Mutating an antibody against Salibacter phosphoribosylpyrophosphate synthetase

The surface that this antibody Fv covered on Salibacter phosphoribosylpyrophosphate synthetase combined hydrophobic side chains from a helix and a strand with two loops, one acidic and one carrying a methionine.

Target: MSNNQYNTLVEAIKELNNRGYKDELKIYDDLTVEDNNTRINSDDLQIDEHHRFEGMTNPADMSVLYAISKQNKKLGVVVDTYNPKEETAVSKLIQKLEEK

Starting antibody: VH: QVQLVQSGGGVVQPGRSLKLSCLASGYTSRILTMNWVKQRPGRGLEWIGRIKLRDDTLHYNQDFKDRFTISRDKSKNTLYLQMNSLRPEDTAVYYCARGLDGVILDWGQGTLVTVSS VL: DIQMTQSPSTLSASVGDRVTITCKASENINRVLSWYQQKPGKAPKLLIYGASYLDTGVPSRFSGSGSGTDFTLTISSLQPDDFATYYCGQDYNGRVTFGQGTKVEVK

In silico complex, binder last:
Amino acid sequence: MSNNQYNTLVEAIKELNNRGYKDELKIYDDLTVEDNNTRINSDDLQIDEHHRFEGMTNPADMSVLYAISKQNKKLGVVVDTYNPKEETAVSKLIQKLEEK
Amino acid sequence: QVQLVQSGGGVVQPGRSLKLSCLASGYTSRILTMNWVKQRPGRGLEWIGRIKLRDDTLHYNQDFKDRFTISRDKSKNTLYLQMNSLRPEDTAVYYCARGLDGVILDWGQGTLVTVSS
Amino acid sequence: DIQMTQSPSTLSASVGDRVTITCKASENINRVLSWYQQKPGKAPKLLIYGASYLDTGVPSRFSGSGSGTDFTLTISSLQPDDFATYYCGQDYNGRVTFGQGTKVEVK
Repeated sequence: MSNNQYNTLVEAIKELNNRGYKDELKIYDDLTVEDNNTRINSDDLQIDEHHRFEGMTNPADMSVLYAISKQNKKLGVVVDTYNPKEETAVSKLIQKLEEK
Repeated sequence: QVQLVQSGGGVVQPGRSLKLSCLASGYTSRILTMNWVKQRPGRGLEWIGRIKLRDDTLHYNQDFKDRFTISRDKSKNTLYLQMNSLRPEDTAVYYCARGLDGVILDWGQGTLVTVSS
Repeated sequence: DIQMTQSPSTLSASVGDRVTITCKASENINRVLSWYQQKPGKAPKLLIYGASYLDTGVPSRFSGSGSGTDFTLTISSLQPDDFATYYCGQDYNGRVTFGQGTKVEVK
């Protein structure tokens, strides 16, 4: 699992796209992810790498970009913007994937 | 490959309205912004405004706020610029542009609007 | 609004020259400054963001520096593909403004 090998969120998104993580994934409330009209259970997903960035305009605005795959197939990216007052499908999925 | 495809331009008479479209493909995320930028022939770039995809919050350059409205259709992944009460000085190329964290990342091909009688 | 002033407005140069373009903000924008290249009939293209980060695929002869109010774009050895108009732009306060542009043309 890689950690912060990119200098900026902009760089990371573009480089991950070039490396085959083509889209931001749609995450549903049941923690499934869509791929070609098929829902993938979180048990079949893994985090390949993650990258943490401070916001350029406001350093308190933190973002983490997660590269997601199913077995050996790269699927896409997920961005978590940390909102301590709200729990999102994104943060629930990431928490579940990190506990594996 | 072009990820922001614009349409809706043309020649219109002063006082009329026109609605420009920008179809976004490829990467989408709630952390992005979508922007409109005006460029008159032989002139520099002038930001019109943006919409934040997280919550549809709008910000406008005050020079355009009274006649131009930014909106989008989430289901079609399409950004719009509604231009009302058009004037000859609105003759320009209009760009849609995708932003992230203080940066304009990429631009559509531009749409020419010509306002003449 | 934050005003962005570029200099020079026009620059005549030959292939191989070192080219320097400056951009001054009317107030502190930290490092939230980008440089764009535009050729006639084409959309602008991002070159540099965050004052000094090269966008993916941009040749290393382009570099940016600065913080606060004073910023510089440098082309270390001008190439034929670099004759274009260059704009700086800021997005520090959520209201984007651009410099008036610098046209780099054949000497």

All structures and effects came from computational prediction, and none was measured. Antibody residues carry HC (heavy chain) or LC (light chain), and unprefixed residues belong to the target. Numbering is sequential along each chain.

The first mutant combined HC S29->Y, HC R54->E, HC V103->A and LC V32->A. HC S29 had hydrogen-bonded to E24 and HC R54 to T81, while HC V103 grazed V10 and M56, and LC V32 rested on M56 and T57. The set was expected to enhance affinity greatly and became the running best. The tyrosine spread across I13, D23, E24, V77 and V79, and neighboring HC T28 gained hydrogen bonds to D23. The other mutated positions lost contact or loosened, so the ring was the likeliest contributor, although it was not added alone.

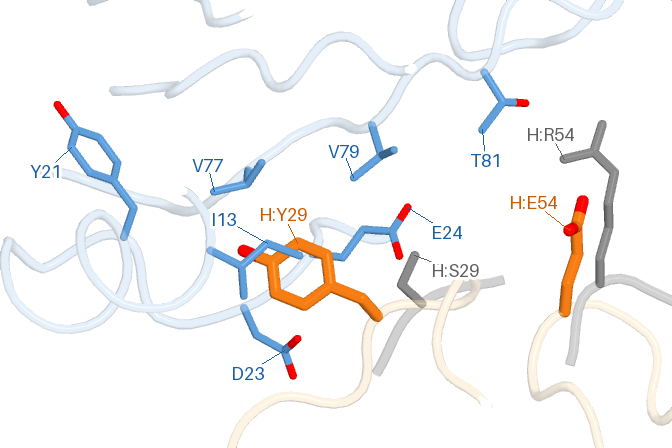
HC S29->Y and HC R54->E, with old side chains gray, new ones orange, and target residues including I13, E24 and T81 blue. In every panel, a dashed line is a polar contact in that particular model; the description keeps to bonds found in a majority of the models.

Next came HC R30->T with LC G94->N. The arginine had formed a salt bridge with E24 and a hydrogen bond to the V79 backbone, whereas the glycine had no lasting target contact. Predicted to be helpful, both mutations were carried forward. Threonine kept the backbone hydrogen bond to E24 and added one from its hydroxyl, while the asparagine stayed off the target. A short polar side chain may have fitted better here, but the two effects could not be separated.

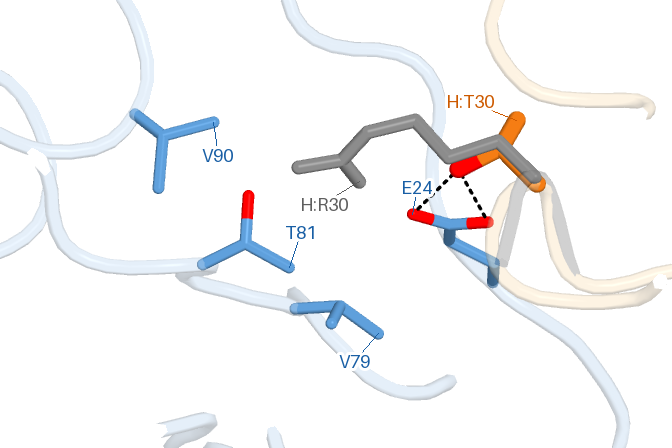
HC R30->T with target E24, V79 and T81.

HC M34->E changed a CDR-H1 residue that had no regular partner on the target. It was expected to enhance affinity and joined the running best. The glutamate found no partner either, so the contacts did not explain the gain.

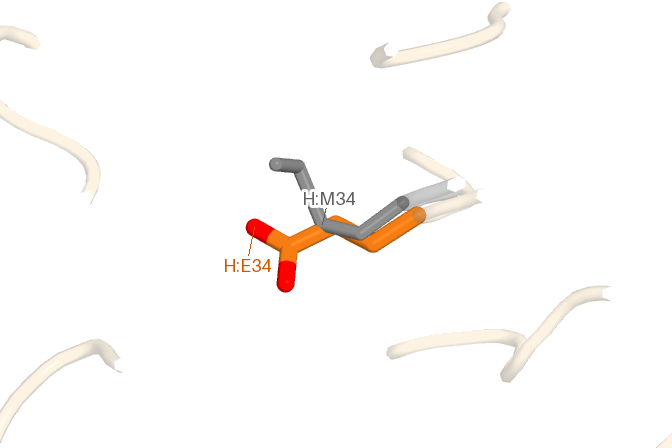
HC M34->E, with no target residue near enough to show.

HC T28->Y was paired with LC D55->I. The threonine had bonded to D23 through its backbone, and the aspartate had formed a salt bridge with K14. This mutant was predicted to be harmful and was set aside. The backbone bond survived, but isoleucine only brushed K14, and CDR-H1 lost some packing against D23 and L9. Losing the charge pair was a plausible cause, though the bulky tyrosine may have contributed.

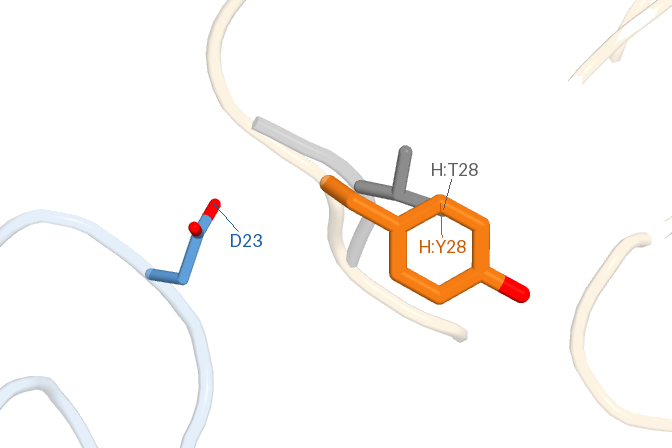
HC T28->Y with target D23.

HC G26->R replaced a glycine that lay lightly against D23. Affinity was expected to fall sharply, and the glycine stayed. Arginine formed no salt bridge there. HC Y27 gained hydrogen bonds but left I13, and HC T28 lost its bond to D23, suggesting that the loop needed glycine's flexibility to seat itself.

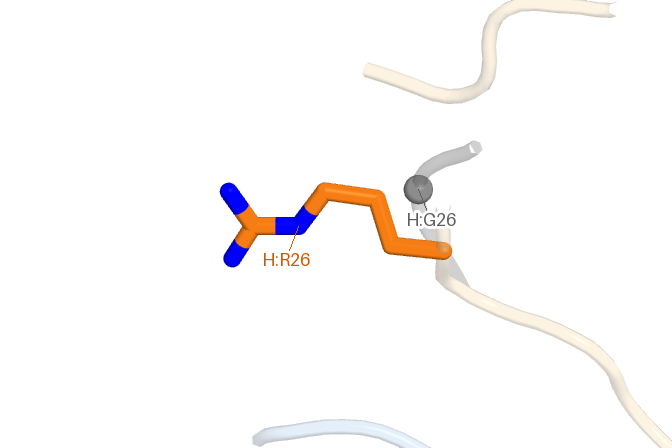
HC G26->R, with no target residue within drawing range.

LC R31->H altered a residue whose backbone hydrogen-bonded to the backbone of M56. It was predicted to be harmless but no improvement, so the running best stood. Histidine made the same bond, probably because a contact between main chains depends little on the side chain.

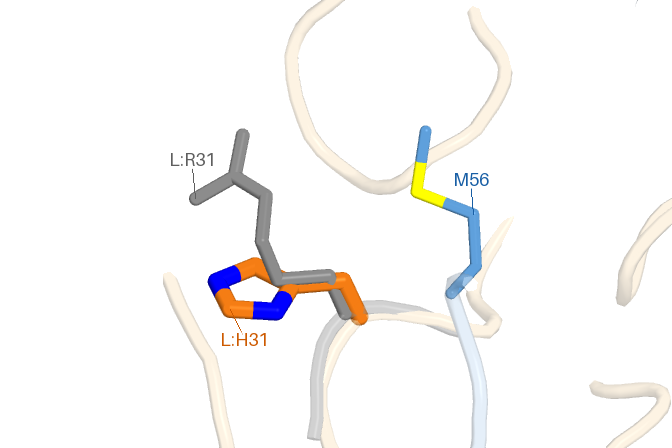
LC R31->H with target M56.

In CDR-H3, HC D101->M replaced an aspartate that sat against L9, G55 and M56 and hydrogen-bonded to the M56 backbone. The mutation was predicted to be very harmful and was dropped. Methionine only grazed M56, and LC Y53 lost its contact with that residue. A carboxylate readily accepts a hydrogen bond from a backbone amide, a role methionine presumably could not fill.

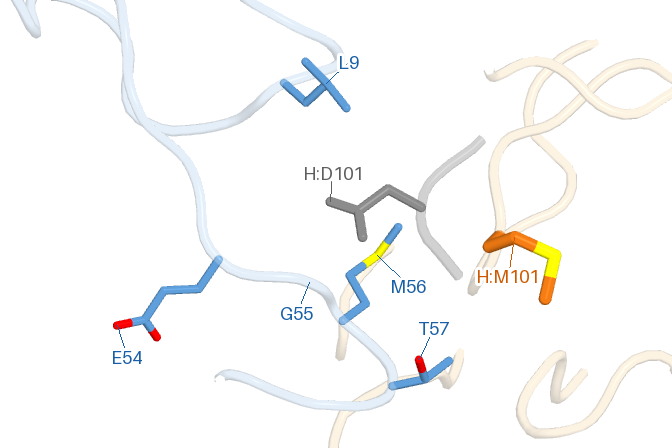
HC D101->M with target L9, G55 and M56.

Another mutant combined HC L105->E, LC Y49->R, LC D91->S and LC Y92->D. HC L105 had leaned on V10, and LC Y49 had covered T8 and V10 while hydrogen-bonding to T8. LC Y92 had pressed against T57, which LC D91 only skimmed. Expected to reduce affinity greatly, the set was discarded. The glutamate gained a salt bridge with K14, but the T8 hydrogen bond vanished, LC D92 scarcely reached T57, and HC Y27 lost its packing. Putting charges beside hydrophobic V10 may have been costly, though no single mutation could be blamed.

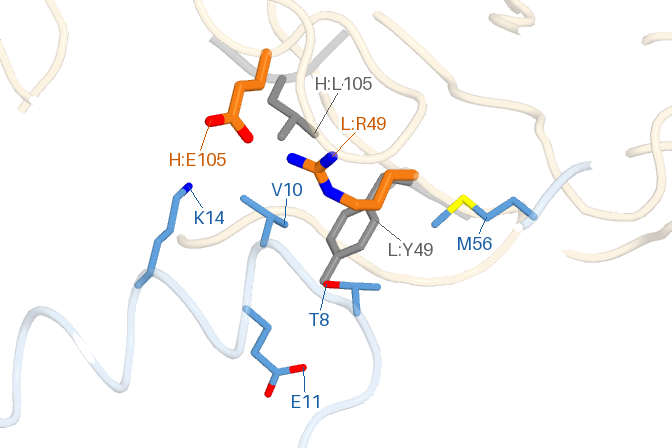
LC Y49->R and HC L105->E with target T8, V10 and K14.

LC Y49->W changed only that framework tyrosine over T8 and V10. A large loss of affinity was predicted, and tyrosine was retained. Tryptophan kept both packing partners and even reached M56, but made no hydrogen bond to T8. The extra surface apparently did not compensate for the missing hydroxyl or the awkward bulk.

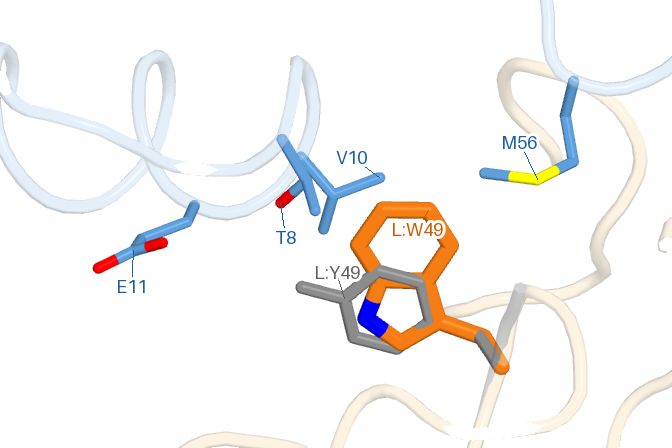
LC Y49->W with target T8, V10 and M56.

HC G26->D, HC Y29->F, HC G102->W and LC N30->L came together. The glycines had lightly touched D23 and T57, respectively. HC Y29 had covered the patch around I13 and V77, and LC N30 had hydrogen-bonded to the T57 backbone. The combination was predicted to be very harmful and was not kept. The antibody could not be placed reliably on the target, so no contacts were available to explain the loss.

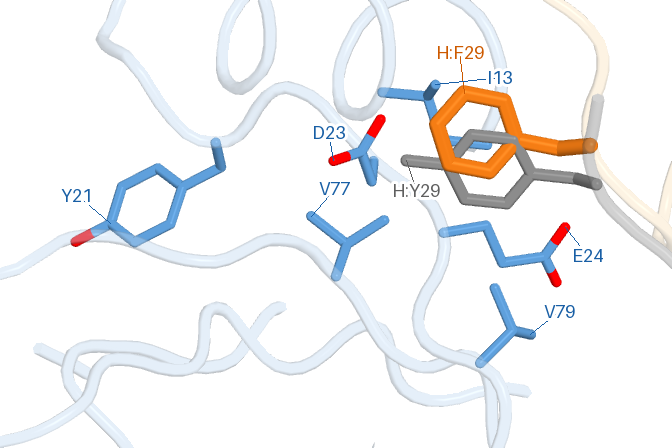
HC Y29->F with target I13, E24, V77 and V79.

HC Y27->F accompanied LC Y49->N. The first tyrosine had rested on I13, N17 and D23, and the second on T8 and V10. The pair was expected to reduce affinity, leaving the running best unchanged. Phenylalanine preserved its predecessor's contacts, whereas asparagine lost V10 and the hydrogen bond to T8. That pointed toward the LC mutation without isolating it.

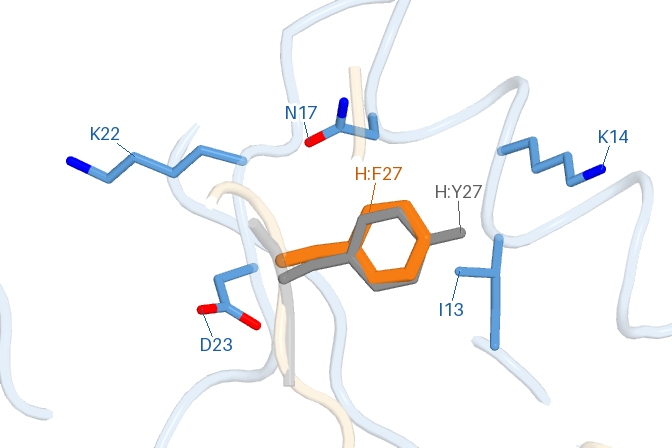
HC Y27->F with target I13, N17 and D23.

LC Y49->Q again replaced the tyrosine bonded to T8. It was predicted to be harmful and was passed over. Glutamine retained the hydrogen bond and touched both T8 and V10, although HC Y29 slipped away from D23. The loss was milder than with tryptophan, suggesting that both the hydrogen bond and a ring of suitable size mattered.

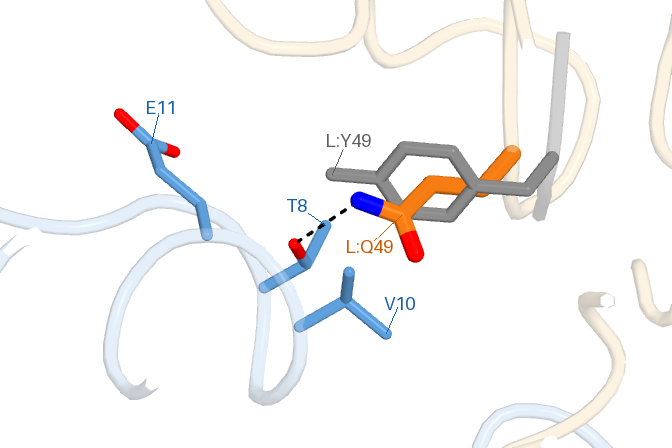
LC Y49->Q with target T8, V10 and E11.

HC D101->L revisited the aspartate that held the M56 backbone. This mutant was expected to reduce affinity severely and was rejected. Like methionine, leucine made only faint contact with M56, and LC Y53 again lost that residue. Two hydrophobic replacements behaving alike strengthened the case for a polar anchor here.

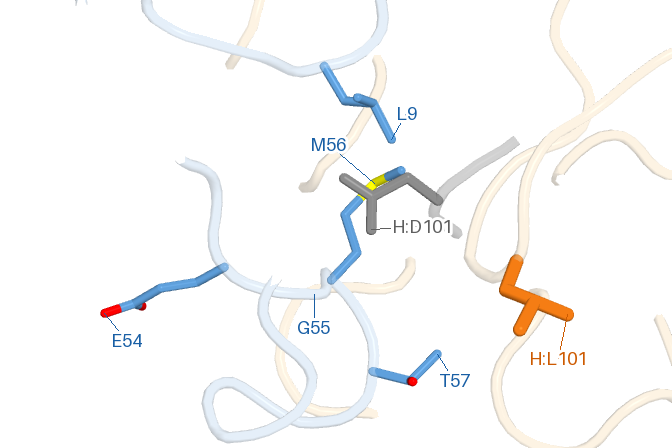
HC D101->L with target L9, G55 and M56.

HC Y29->R exchanged the ring lying across I13, D23, E24, V77 and V79 for a positive side chain. The change was predicted to be very harmful, so the ring stayed. Arginine formed a salt bridge with D23 and still touched E24, but abandoned I13, V77 and V79. Covering those hydrophobic residues seemed to be worth more than pairing with the acidic loop.

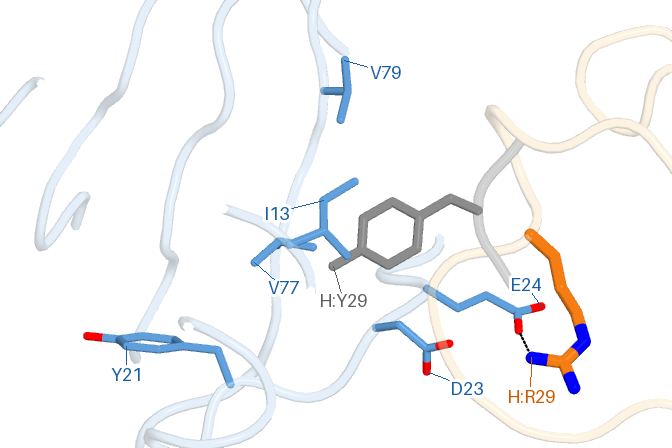
HC Y29->R with target I13, D23, E24 and V77.

HC L105->I swapped the leucine against V10 for its isomer. Expected affinity was essentially unchanged, and the running best kept leucine. Isoleucine also met V10, so either branching pattern appeared to fit.

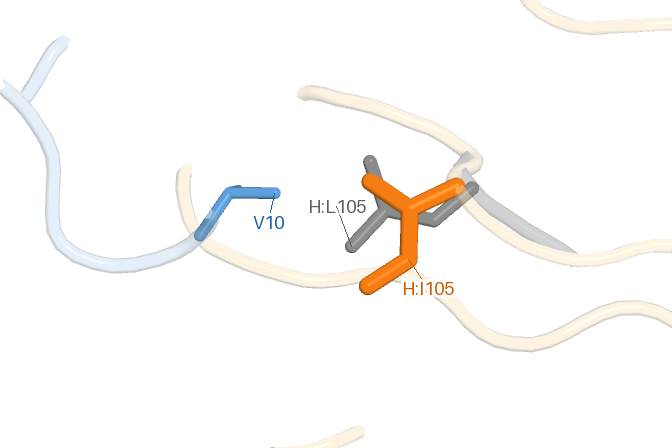
HC L105->I with target V10.

HC Y29->F, now alone, removed the hydroxyl from the tyrosine spanning the hydrophobic patch and acidic loop. It was predicted to be harmful, though less so than arginine, and was not adopted. Phenylalanine held I13, E24, V77 and V79, but both it and HC Y27 lost D23. The hydroxyl probably helped settle CDR-H1 along the polar edge of the patch.

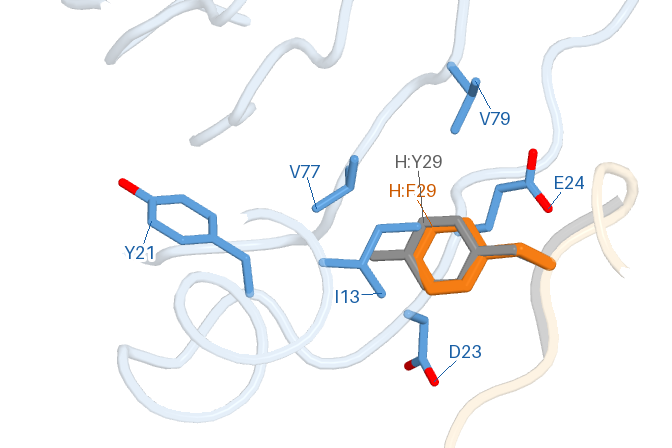
HC Y29->F with target I13, Y21, D23 and V77.

HC L105->Y and LC Y92->S changed residues that rested on V10 and T57, respectively. Together they were expected to reduce affinity, and neither was kept. The new tyrosine reached K14 as well as V10, while serine hardly met T57. Lost aromatic packing on T57 could have been responsible, as could crowding near the helix.

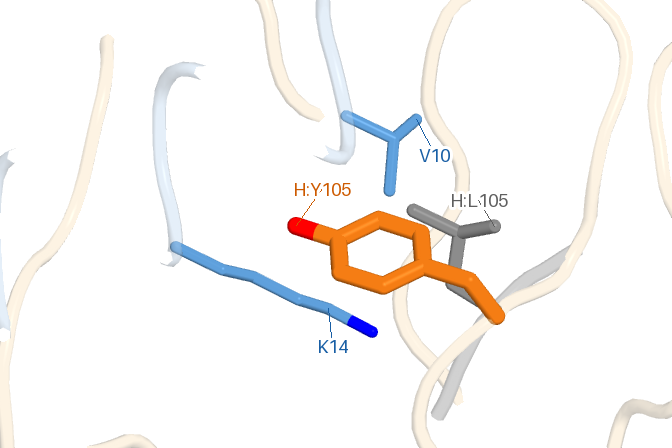
HC L105->Y with target V10 and K14.

The best design overall was therefore the third mutant, carrying HC S29->Y, HC R30->T, HC M34->E, HC R54->E, HC V103->A, LC V32->A and LC G94->N. Its interface was modelled with confidence, and its predicted affinity was far above that of the starting antibody.

Final antibody: VH: QVQLVQSGGGVVQPGRSLKLSCLASGYTYTILTENWVKQRPGRGLEWIGRIKLEDDTLHYNQDFKDRFTISRDKSKNTLYLQMNSLRPEDTAVYYCARGLDGAILDWGQGTLVTVSS VL: DIQMTQSPSTLSASVGDRVTITCKASENINRALSWYQQKPGKAPKLLIYGASYLDTGVPSRFSGSGSGTDFTLTISSLQPDDFATYYCGQDYNNRVTFGQGTKVEVK

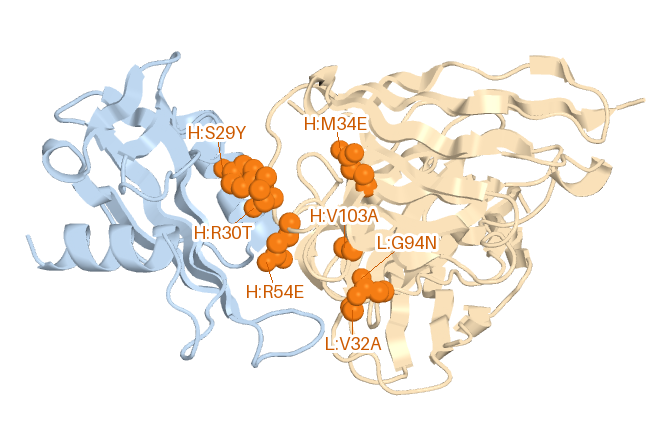
The final complex, with the target pale blue, the antibody pale orange and the mutated side chains as orange spheres.

Against this target, the predictions favored tyrosine at HC 29 to cover I13, V77 and V79 while reaching the acidic loop, supported by glycine at HC 26 and probably a ring at HC 27 and threonine at HC 30. They favored aspartate at HC 101 for the M56 backbone, tyrosine at LC 49 for T8 and V10, and leucine or isoleucine at HC 105. Glutamate at HC 34 helped for no visible reason. HC I31 and HC L100 covered L9 but were never varied, and the evidence for LC D55 at K14 and LC Y92 at T57 came only from combined mutations. The changes to avoid were trading hydrophobic packing for a new salt bridge, making HC 101 hydrophobic, and replacing the tyrosines at HC 29 or LC 49, even with another aromatic residue.